# Editing a nanobody against UPF0250 protein HMPREF1052_1112

The binder covers a surface of HMPREF1052_1112, a UPF0250 protein from Pasteurellaceae, formed by the N-terminal helix, a later helix, and neighboring loop and strand segments. Hydrophobic side chains lie there among glutamates and lysines. All structures here are modeled, so every effect on binding is a prediction rather than a measurement.

Target sequence: MATEQDFEKLKEVMEFPAKMTFKVAGINREGLAADLVAVVQQYLKGDYTPRETKSSKGTYNSVSIDIVAENFDQVETLYKELAKVDGVKLVI

Starting nanobody: QVQLVETGGGLVQAGGSLRLSCAASGNTSGIFVMGWFRQAPGKQRELVAAIFNNGPPGYADSVKGRFTISRDNTKGSVYLQMNSLKPEDTAVYYCAARSVGGYGDLRGYWGRGTQVTVSS

Here is the predicted structure of the unmutated complex.
């Protein structure tokens, strides 16, 4: 049976720094990409250029942010915190 | 939720190769890392390899150079190519995935496992 301790072992094999892309799907609202970048900057100082793609009807926005993660905890924290941003539906 | 199904296990001679597949189904969109664990009789479960959805793979030292993990994002599948197999690689291999839900909650999933037996 899998436990939370089993998933902590993922830290043991993943090598850092690691290039990663966070893809965030959310409601197309003013400030979504900026809010997502601000969350990333809380944990990884730097300048980020989000890439945005609107759905065909403009209801949703997909925002991609490239990062270089320094450790596994940053990756998990970013997934958790990006998912909490107002209007976010999914973090991939 | 998420179901993980492993295939590709079996009996192989030392020096041989096997390719394991893990198919993920259900609500897979939040998965950000997948990997393979293995457990031999009487031993602790150990991590073999893992790969980020949008990032690089990682490997245990015992399998570096022999095993390759890869993913097919269009199918939601992860593969483990196992070359130069040794009797010590004999184990049940489990696919595992970690995901984030819509409220920022982290979740973990496991497959039922597939047996790999390497004879000398």
């Amino acid at each position: 049976m899998a436990t939370e301790q089993d998933f902590e072992k993922l830290k043991e094999v993943m090598e850092f720094p690691a290039k990663m892309t966070f893809k965030v799907a959310g409601i197309n609202r003013e400030g979504l990409a900026a809010d997502l970048v601000a969350v990333v900057q809380q944990y990884l100082k730097g300048d980020y250029t989000p890439r945005e793609t609107k759905s065909s009807k403009g209801t949703y926005n997909s925002v991609s942010i490239d990062i270089v993660a320094e450790n596994f905890d940053q990756v998990e924290t970013l997934y958790k915190e990006l998912a909490k941003v107002d209007g976010v539906k999914l973090v991939i | 939720q998420v179901q993980l199904v492993e295939t590709g296990g079996g009996l192989v001679q030392a020096g041989g190769s096997l390719r394991l597949s893990c198919a993920a189904s259900g609500n897979t969109s939040g998965i950000f890392v997948m990997g393979w664990f293995r457990q031999a009789p009487g031993k602790q479960r150990e991590l073999v390899a893992a790969i980020f959805n949008n990032g690089p793979p990682g490997y245990a030292d015992s399998v570096k150079g022999r095993f390759t993990i890869s993913r097919d994002n269009t199918k939601g599948s992860v593969y483990l190519q196992m070359n130069s197999l040794k009797p010590e690689d004999t184990a049940v291999y489990y696919c595992a995935a970690r995901s984030v839900g819509g409220y920022g909650d982290l979740r973990g999933y496991w497959g039922r496992g597939t047996q790999v037996t390497v004879s000398s």

Residues are numbered sequentially along each chain, without an antibody numbering scheme. Each variant is built on the best design so far, and edits always refer to the binder.

## G58K and L106F

Gly58 in CDR2 grazes target Val13 and Met14, while Leu106 in CDR3 rests against Glu76 and Lys80. With G58K and L106F in place, predicted binding falls sharply. The model finds no reliable placement for the binder, so new contacts cannot be read. Either larger side chain might crowd the interface, and neither is kept.

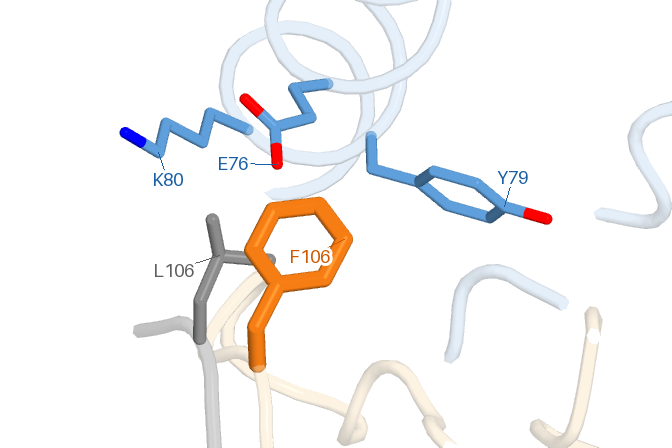
L106F near target Glu76, Tyr79 and Lys80, with the old side chain gray, the new one orange and target residues blue. In every panel, a dashed line is a polar contact in that particular model; a bond that most other predictions lack is treated as absent in the text.

## Y103G

Tyr103 in CDR3 only brushes target Lys84. Computationally, the binder carrying Y103G binds comparably to the best design so far. Gly103 lightly touches Ala83 and Lys84, and binder Tyr59 gains a backbone hydrogen bond with Val13. The ring seems dispensable, but the edit is not adopted here.

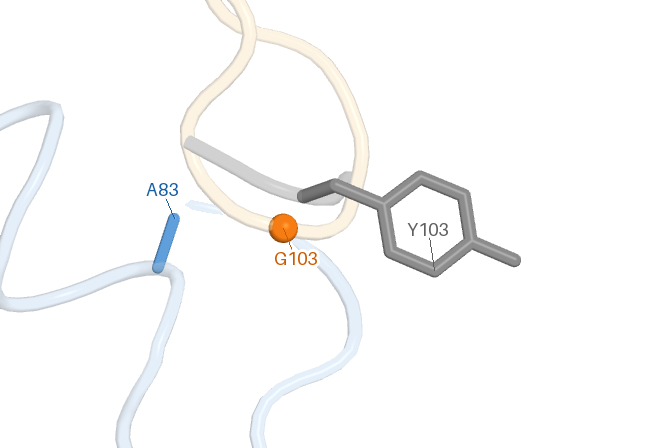
Y103G beside target Ala83.

## G108D

Gly108 in CDR3 just reaches target Phe7. The binder is altered by G108D, and its predicted grip stays about as it was. Asp108 settles against Phe7, while binder Phe32 loses Glu76 and binder Phe37 loses Lys9. Gain and losses may cancel, and Gly108 stays.

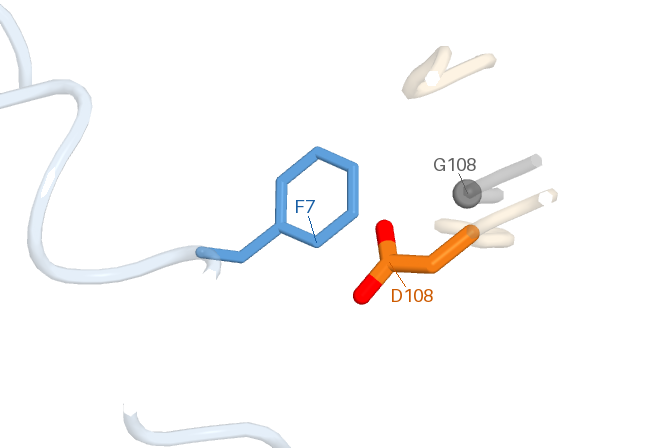
G108D beside target Phe7.

## S29N and G55D

Ser29 in CDR1 lies against target Leu90, and Gly55 in CDR2 skims Lys19 and Met20. When S29N and G55D are made together, predicted binding worsens. Asn29 keeps Leu90 and Asp55 meets Met20, but binder Asn54 loses its backbone hydrogen bond with Thr21, and binder Phe52 loses Phe16. Replacing a flexible glycine may distort CDR2, though the edits are not separated. Both are dropped.

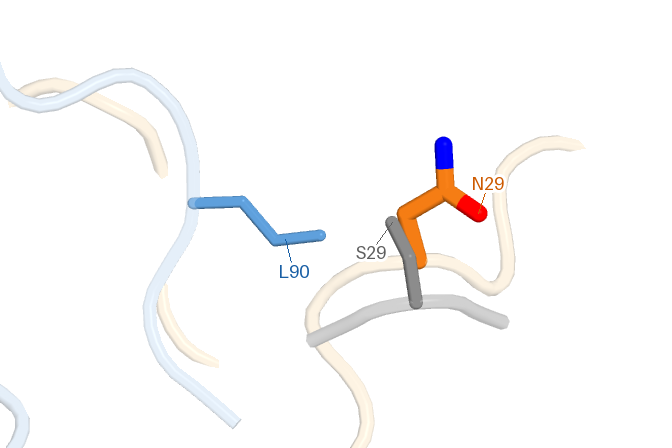
S29N beside target Leu90.

## F32Y and A97L

Phe32 in CDR1 leans on target Glu76 and Tyr79, and Ala97 in CDR3 grazes Phe7. With F32Y and A97L in place, predicted binding stays level. Tyr32 keeps both neighbors and hydrogen-bonds to Glu76, while Leu97 remains marginal. The new bond may only repay the cost of taking polar groups out of water. Neither edit is retained.

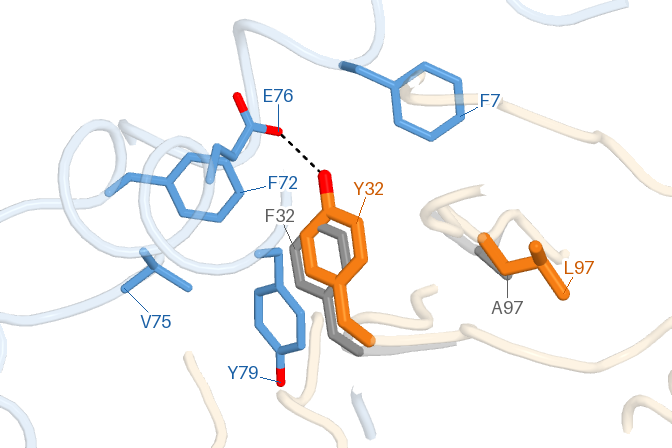
F32Y and A97L with target Phe7, Phe72, Val75, Glu76 and Tyr79.

## F52R and Y59V

In CDR2, Phe52 nestles among target Met14, Phe16, Met20, Phe72 and Val75, while Tyr59 brushes Val13. Computationally, the binder carrying F52R and Y59V binds less well than the best design so far. Arg52 retains only Met14 and Phe16, Val59 stays peripheral, and the Asn54 backbone bond to target Thr21 disappears. A charge in a hydrophobic pocket is the likelier cause, though it is not isolated. Both edits are discarded.

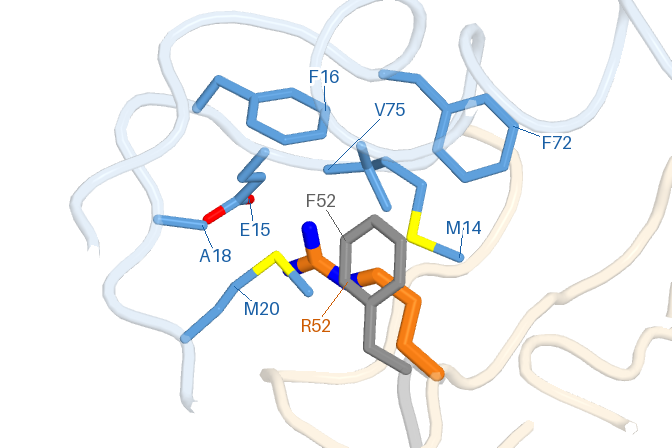
F52R with target Met14, Glu15, Phe16, Ala18, Met20, Phe72 and Val75.

## L106I

Leu106 contacts target Glu76 and Lys80. The binder is altered by L106I, leaving its modeled grip essentially unchanged. Ile106 touches the same residues, although binder Phe32 slips off Glu76. The isomers probably cover the nonpolar stems of these charged side chains about equally. Leucine stays.

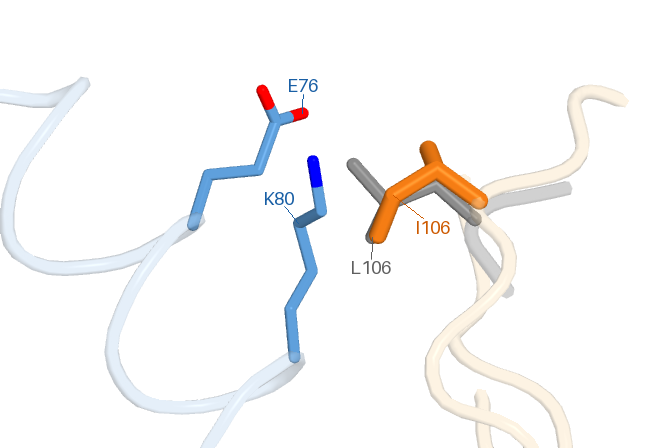
L106I beside target Glu76 and Lys80.

## S29I and A97L

Ser29 adjoins target Leu90, and Ala97 has only slight contact with Phe7. For S29I combined with A97L, predicted binding worsens. The new residues keep those same contacts, while binder Tyr59 gains a backbone bond with Val13 and binder Phe37 loses Lys9. The contacts offer no clear explanation. A97L was tolerated alongside F32Y, which casts some suspicion on Ile29. Neither is carried forward.

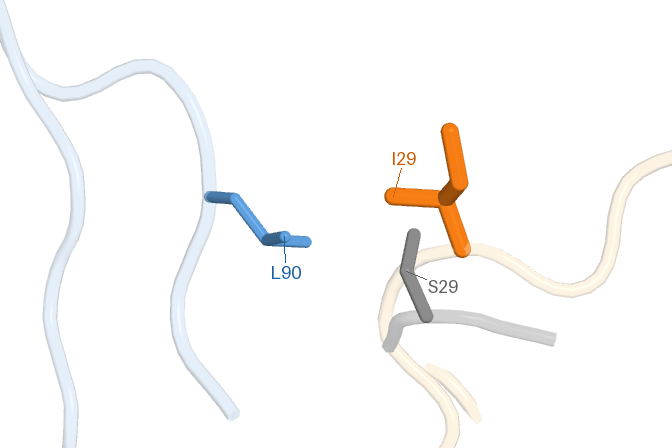
S29I beside target Leu90.

## N53S and Y103G

Asn53 in CDR2 grazes target Ile92, and Tyr103 grazes Lys84. With N53S and Y103G in place, predicted binding rises, and this becomes the best design so far. Ser53 still only brushes Ile92, and Gly103 brushes Ala83 and Lys84. Since Y103G alone was neutral, the gain points to N53S, by itself or in combination. The contacts do not show why.

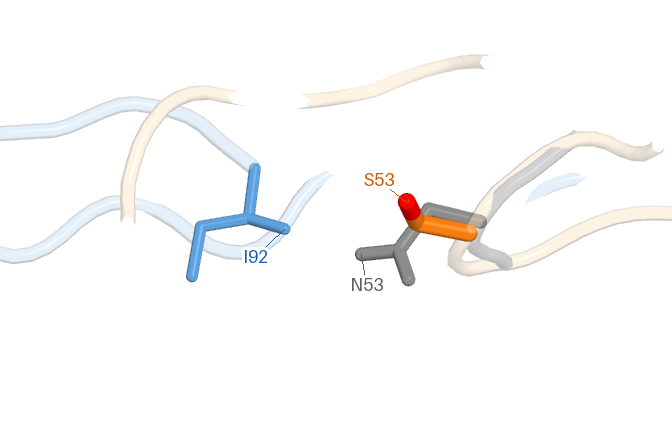
N53S beside target Ile92.

## F52I

Phe52 occupies the pocket of target Met14, Phe16, Met20, Phe72 and Val75. Computationally, the binder carrying F52I binds less favorably than the best design so far. Ile52 loses Phe16 but keeps the rest, and closer contact between binder Ser53 and Ile92 does not compensate. Hydrophobicity alone seems insufficient: a broad ring probably fills this pocket better. Phe52 stays.

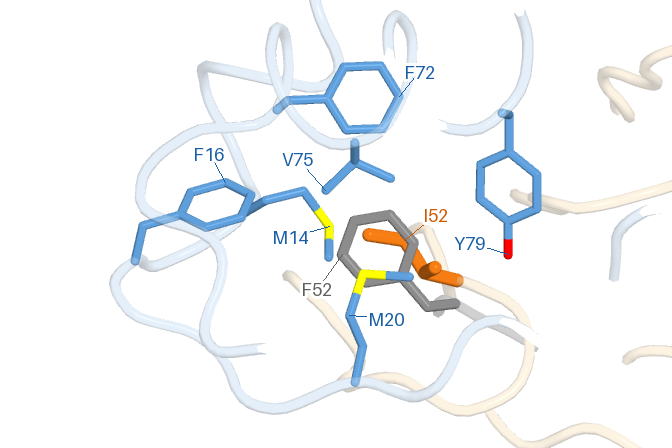
F52I among target Met14, Phe16, Met20, Phe72, Val75 and Tyr79.

## G58A

Gly58 makes only glancing contact with target Val13 and Met14. The binder is altered by G58A, and its predicted grip tightens greatly. Ala58 sits against both residues. Elsewhere, binder Val33 and Phe37 gain Phe7, Phe32 trades Glu76 for Ile92, Ser29 leaves Leu90, and Leu47 leaves Val13. The methyl group probably fills a small hydrophobic gap and may steady the backbone. G58A joins the best design so far.

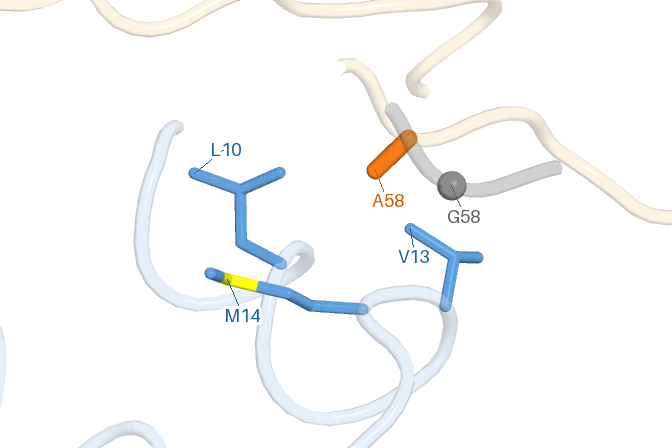
G58A beside target Leu10, Val13 and Met14.

## G103Q and L106F

In the current design, Gly103 forms a backbone hydrogen bond with target Ala83, and Leu106 touches Lys80. When G103Q and L106F are combined, predicted binding improves. Gln103 gives up that bond and only grazes Lys84, but Phe106 spreads across Glu4, Glu76, Tyr79 and Lys80, and binder Gly104 gains a backbone hydrogen bond to Lys80.

The wider ring plausibly outweighs lost contacts with target Val13, Lys89 and Val91, though neither edit is tested alone. Both are carried forward. In hindsight, G58K looks the likelier problem in the first variant.

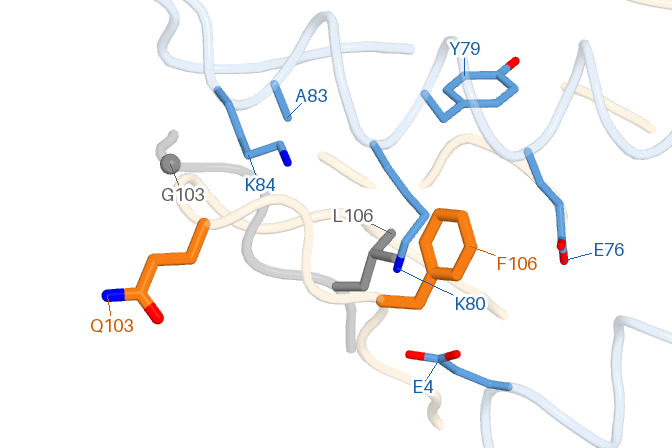
L106F and G103Q with target Glu4, Glu76, Tyr79, Lys80, Ala83 and Lys84.

## A50M

Ala50 in CDR2 rests against target Leu10. With A50M in place, predicted binding holds steady. Met50 reaches both Phe7 and Leu10, but binder Val33 and Phe37 lose Phe7, and binder Phe52 loses Leu10. The longer chain seems to take over surface its neighbors already covered. Ala50 stays.

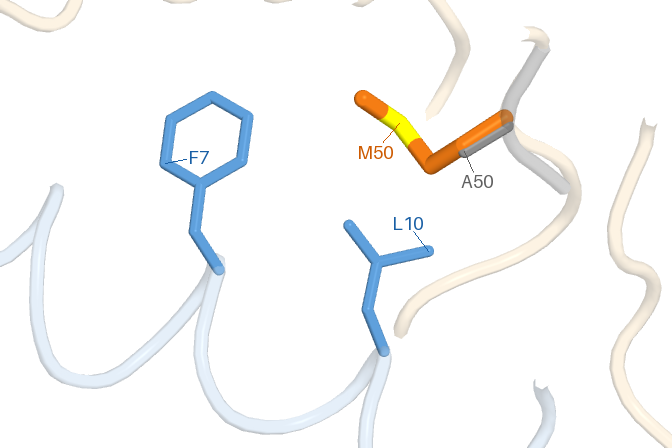
A50M beside target Phe7 and Leu10.

## A58K and R98S

Ala58 touches target Met14. Arg98 in CDR3 forms a salt bridge with Glu76, hydrogen-bonds to the Glu4 backbone and lies against Phe7. Computationally, the binder carrying A58K and R98S binds far worse than the best design so far. No trustworthy bound arrangement emerges. Serine is too short to replace arginine's interactions, and lysine again brings bulk and charge to a small hydrophobic site. Either could be responsible, and both are rejected.

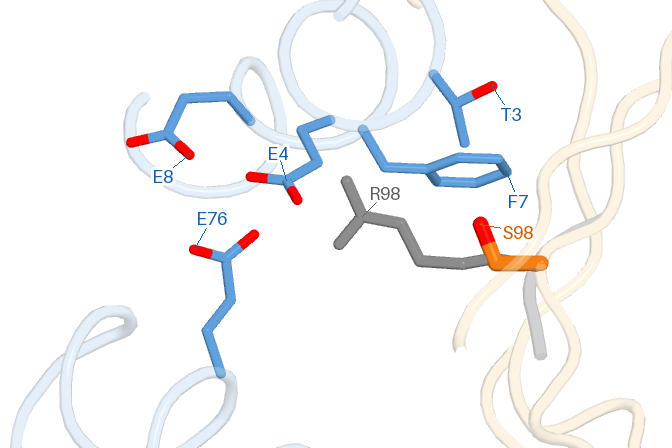
R98S, laid onto the earlier design's pose, with target Thr3, Glu4, Phe7, Glu8 and Glu76.

## F32I and P56F

Phe32 now contacts target Tyr79 and Ile92, and Pro56 in CDR2 contacts Met14. The binder is altered by F32I and P56F, and its predicted grip loosens greatly. The pose shifts: Ile32 meets Glu76 and Tyr79, and Phe56 reaches Met14, Ala18 and Met20. Binder Phe52 loses Leu10 and Met20, and Asn54 loses its backbone bond with Thr21. A bulky ring replacing proline may displace CDR2, though Ile32 could contribute. Neither edit is kept.

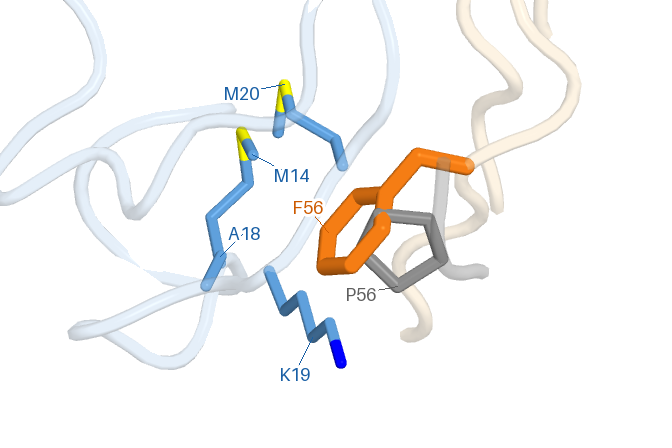
P56F with target Met14, Ala18, Lys19 and Met20.

## F32E and F52R

Phe32 lies against target Tyr79 and Ile92, and Phe52 now touches Leu10, Met14, Met20, Val75 and Tyr79. For F32E together with F52R, predicted binding worsens severely. Glu32 keeps its neighbors, but Arg52 trades its hydrophobic contacts for a salt bridge with Glu76. Hydrogen bonds from binder Asn54 to Ile92 and Gly104 to Lys80 also vanish. A salt bridge probably cannot repay the lost packing, though the two charges share suspicion. Both edits are dropped.

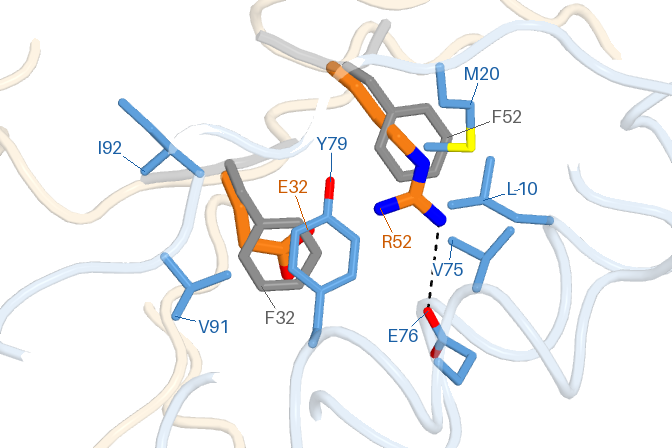
F52R and F32E with target Leu10, Met20, Val75, Glu76, Tyr79, Val91 and Ile92.

## The final design

The best design overall carries N53S, G58A, G103Q and L106F. It is predicted to bind far better than the starting nanobody, with a confidently modeled interface.

Final sequence: QVQLVETGGGLVQAGGSLRLSCAASGNTSGIFVMGWFRQAPGKQRELVAAIFSNGPPAYADSVKGRFTISRDNTKGSVYLQMNSLKPEDTAVYYCAARSVGGQGDFRGYWGRGTQVTVSS

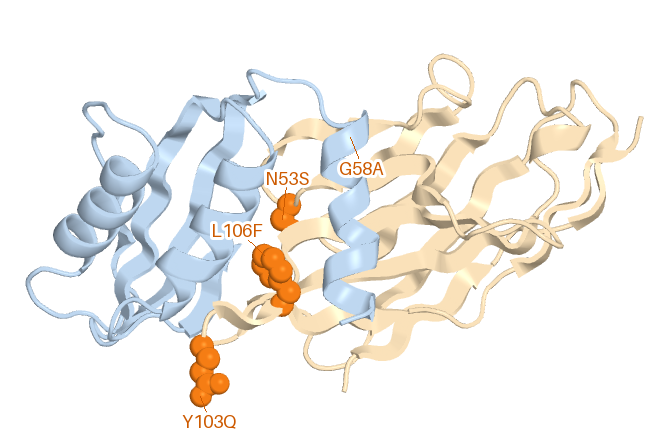
The final complex, with the target pale blue, the binder pale orange and side chains that differ from the start as orange spheres.

## What this target wants

The predictions favor an aromatic ring at binder position 52, against target Met14, Met20 and Val75, and a small nonpolar residue at 58, against Met14. They also favor serine at 53 and phenylalanine at 106, along the helix bearing Glu76, Tyr79 and Lys80, although each arrived with a partner edit. Position 32 appears to suit phenylalanine or tyrosine beside target Tyr79.

The modeled interface also rests on binder Asn54 pairing with the Thr21 backbone, Arg98 bridging to Glu76, and Lys64 bridging to Glu15. Framework Phe37 and Leu47 cover the target's N-terminal helix.

The predictions disfavor variants that put charge at 32, 52 or 58, enlarge Ser29, Gly55 or Pro56, or remove Arg98, though all these come from paired edits. Added contacts bring no predicted benefit when they displace existing ones, and every variant that visibly loses the backbone pairing between binder Asn54 and target Thr21 is predicted to bind worse.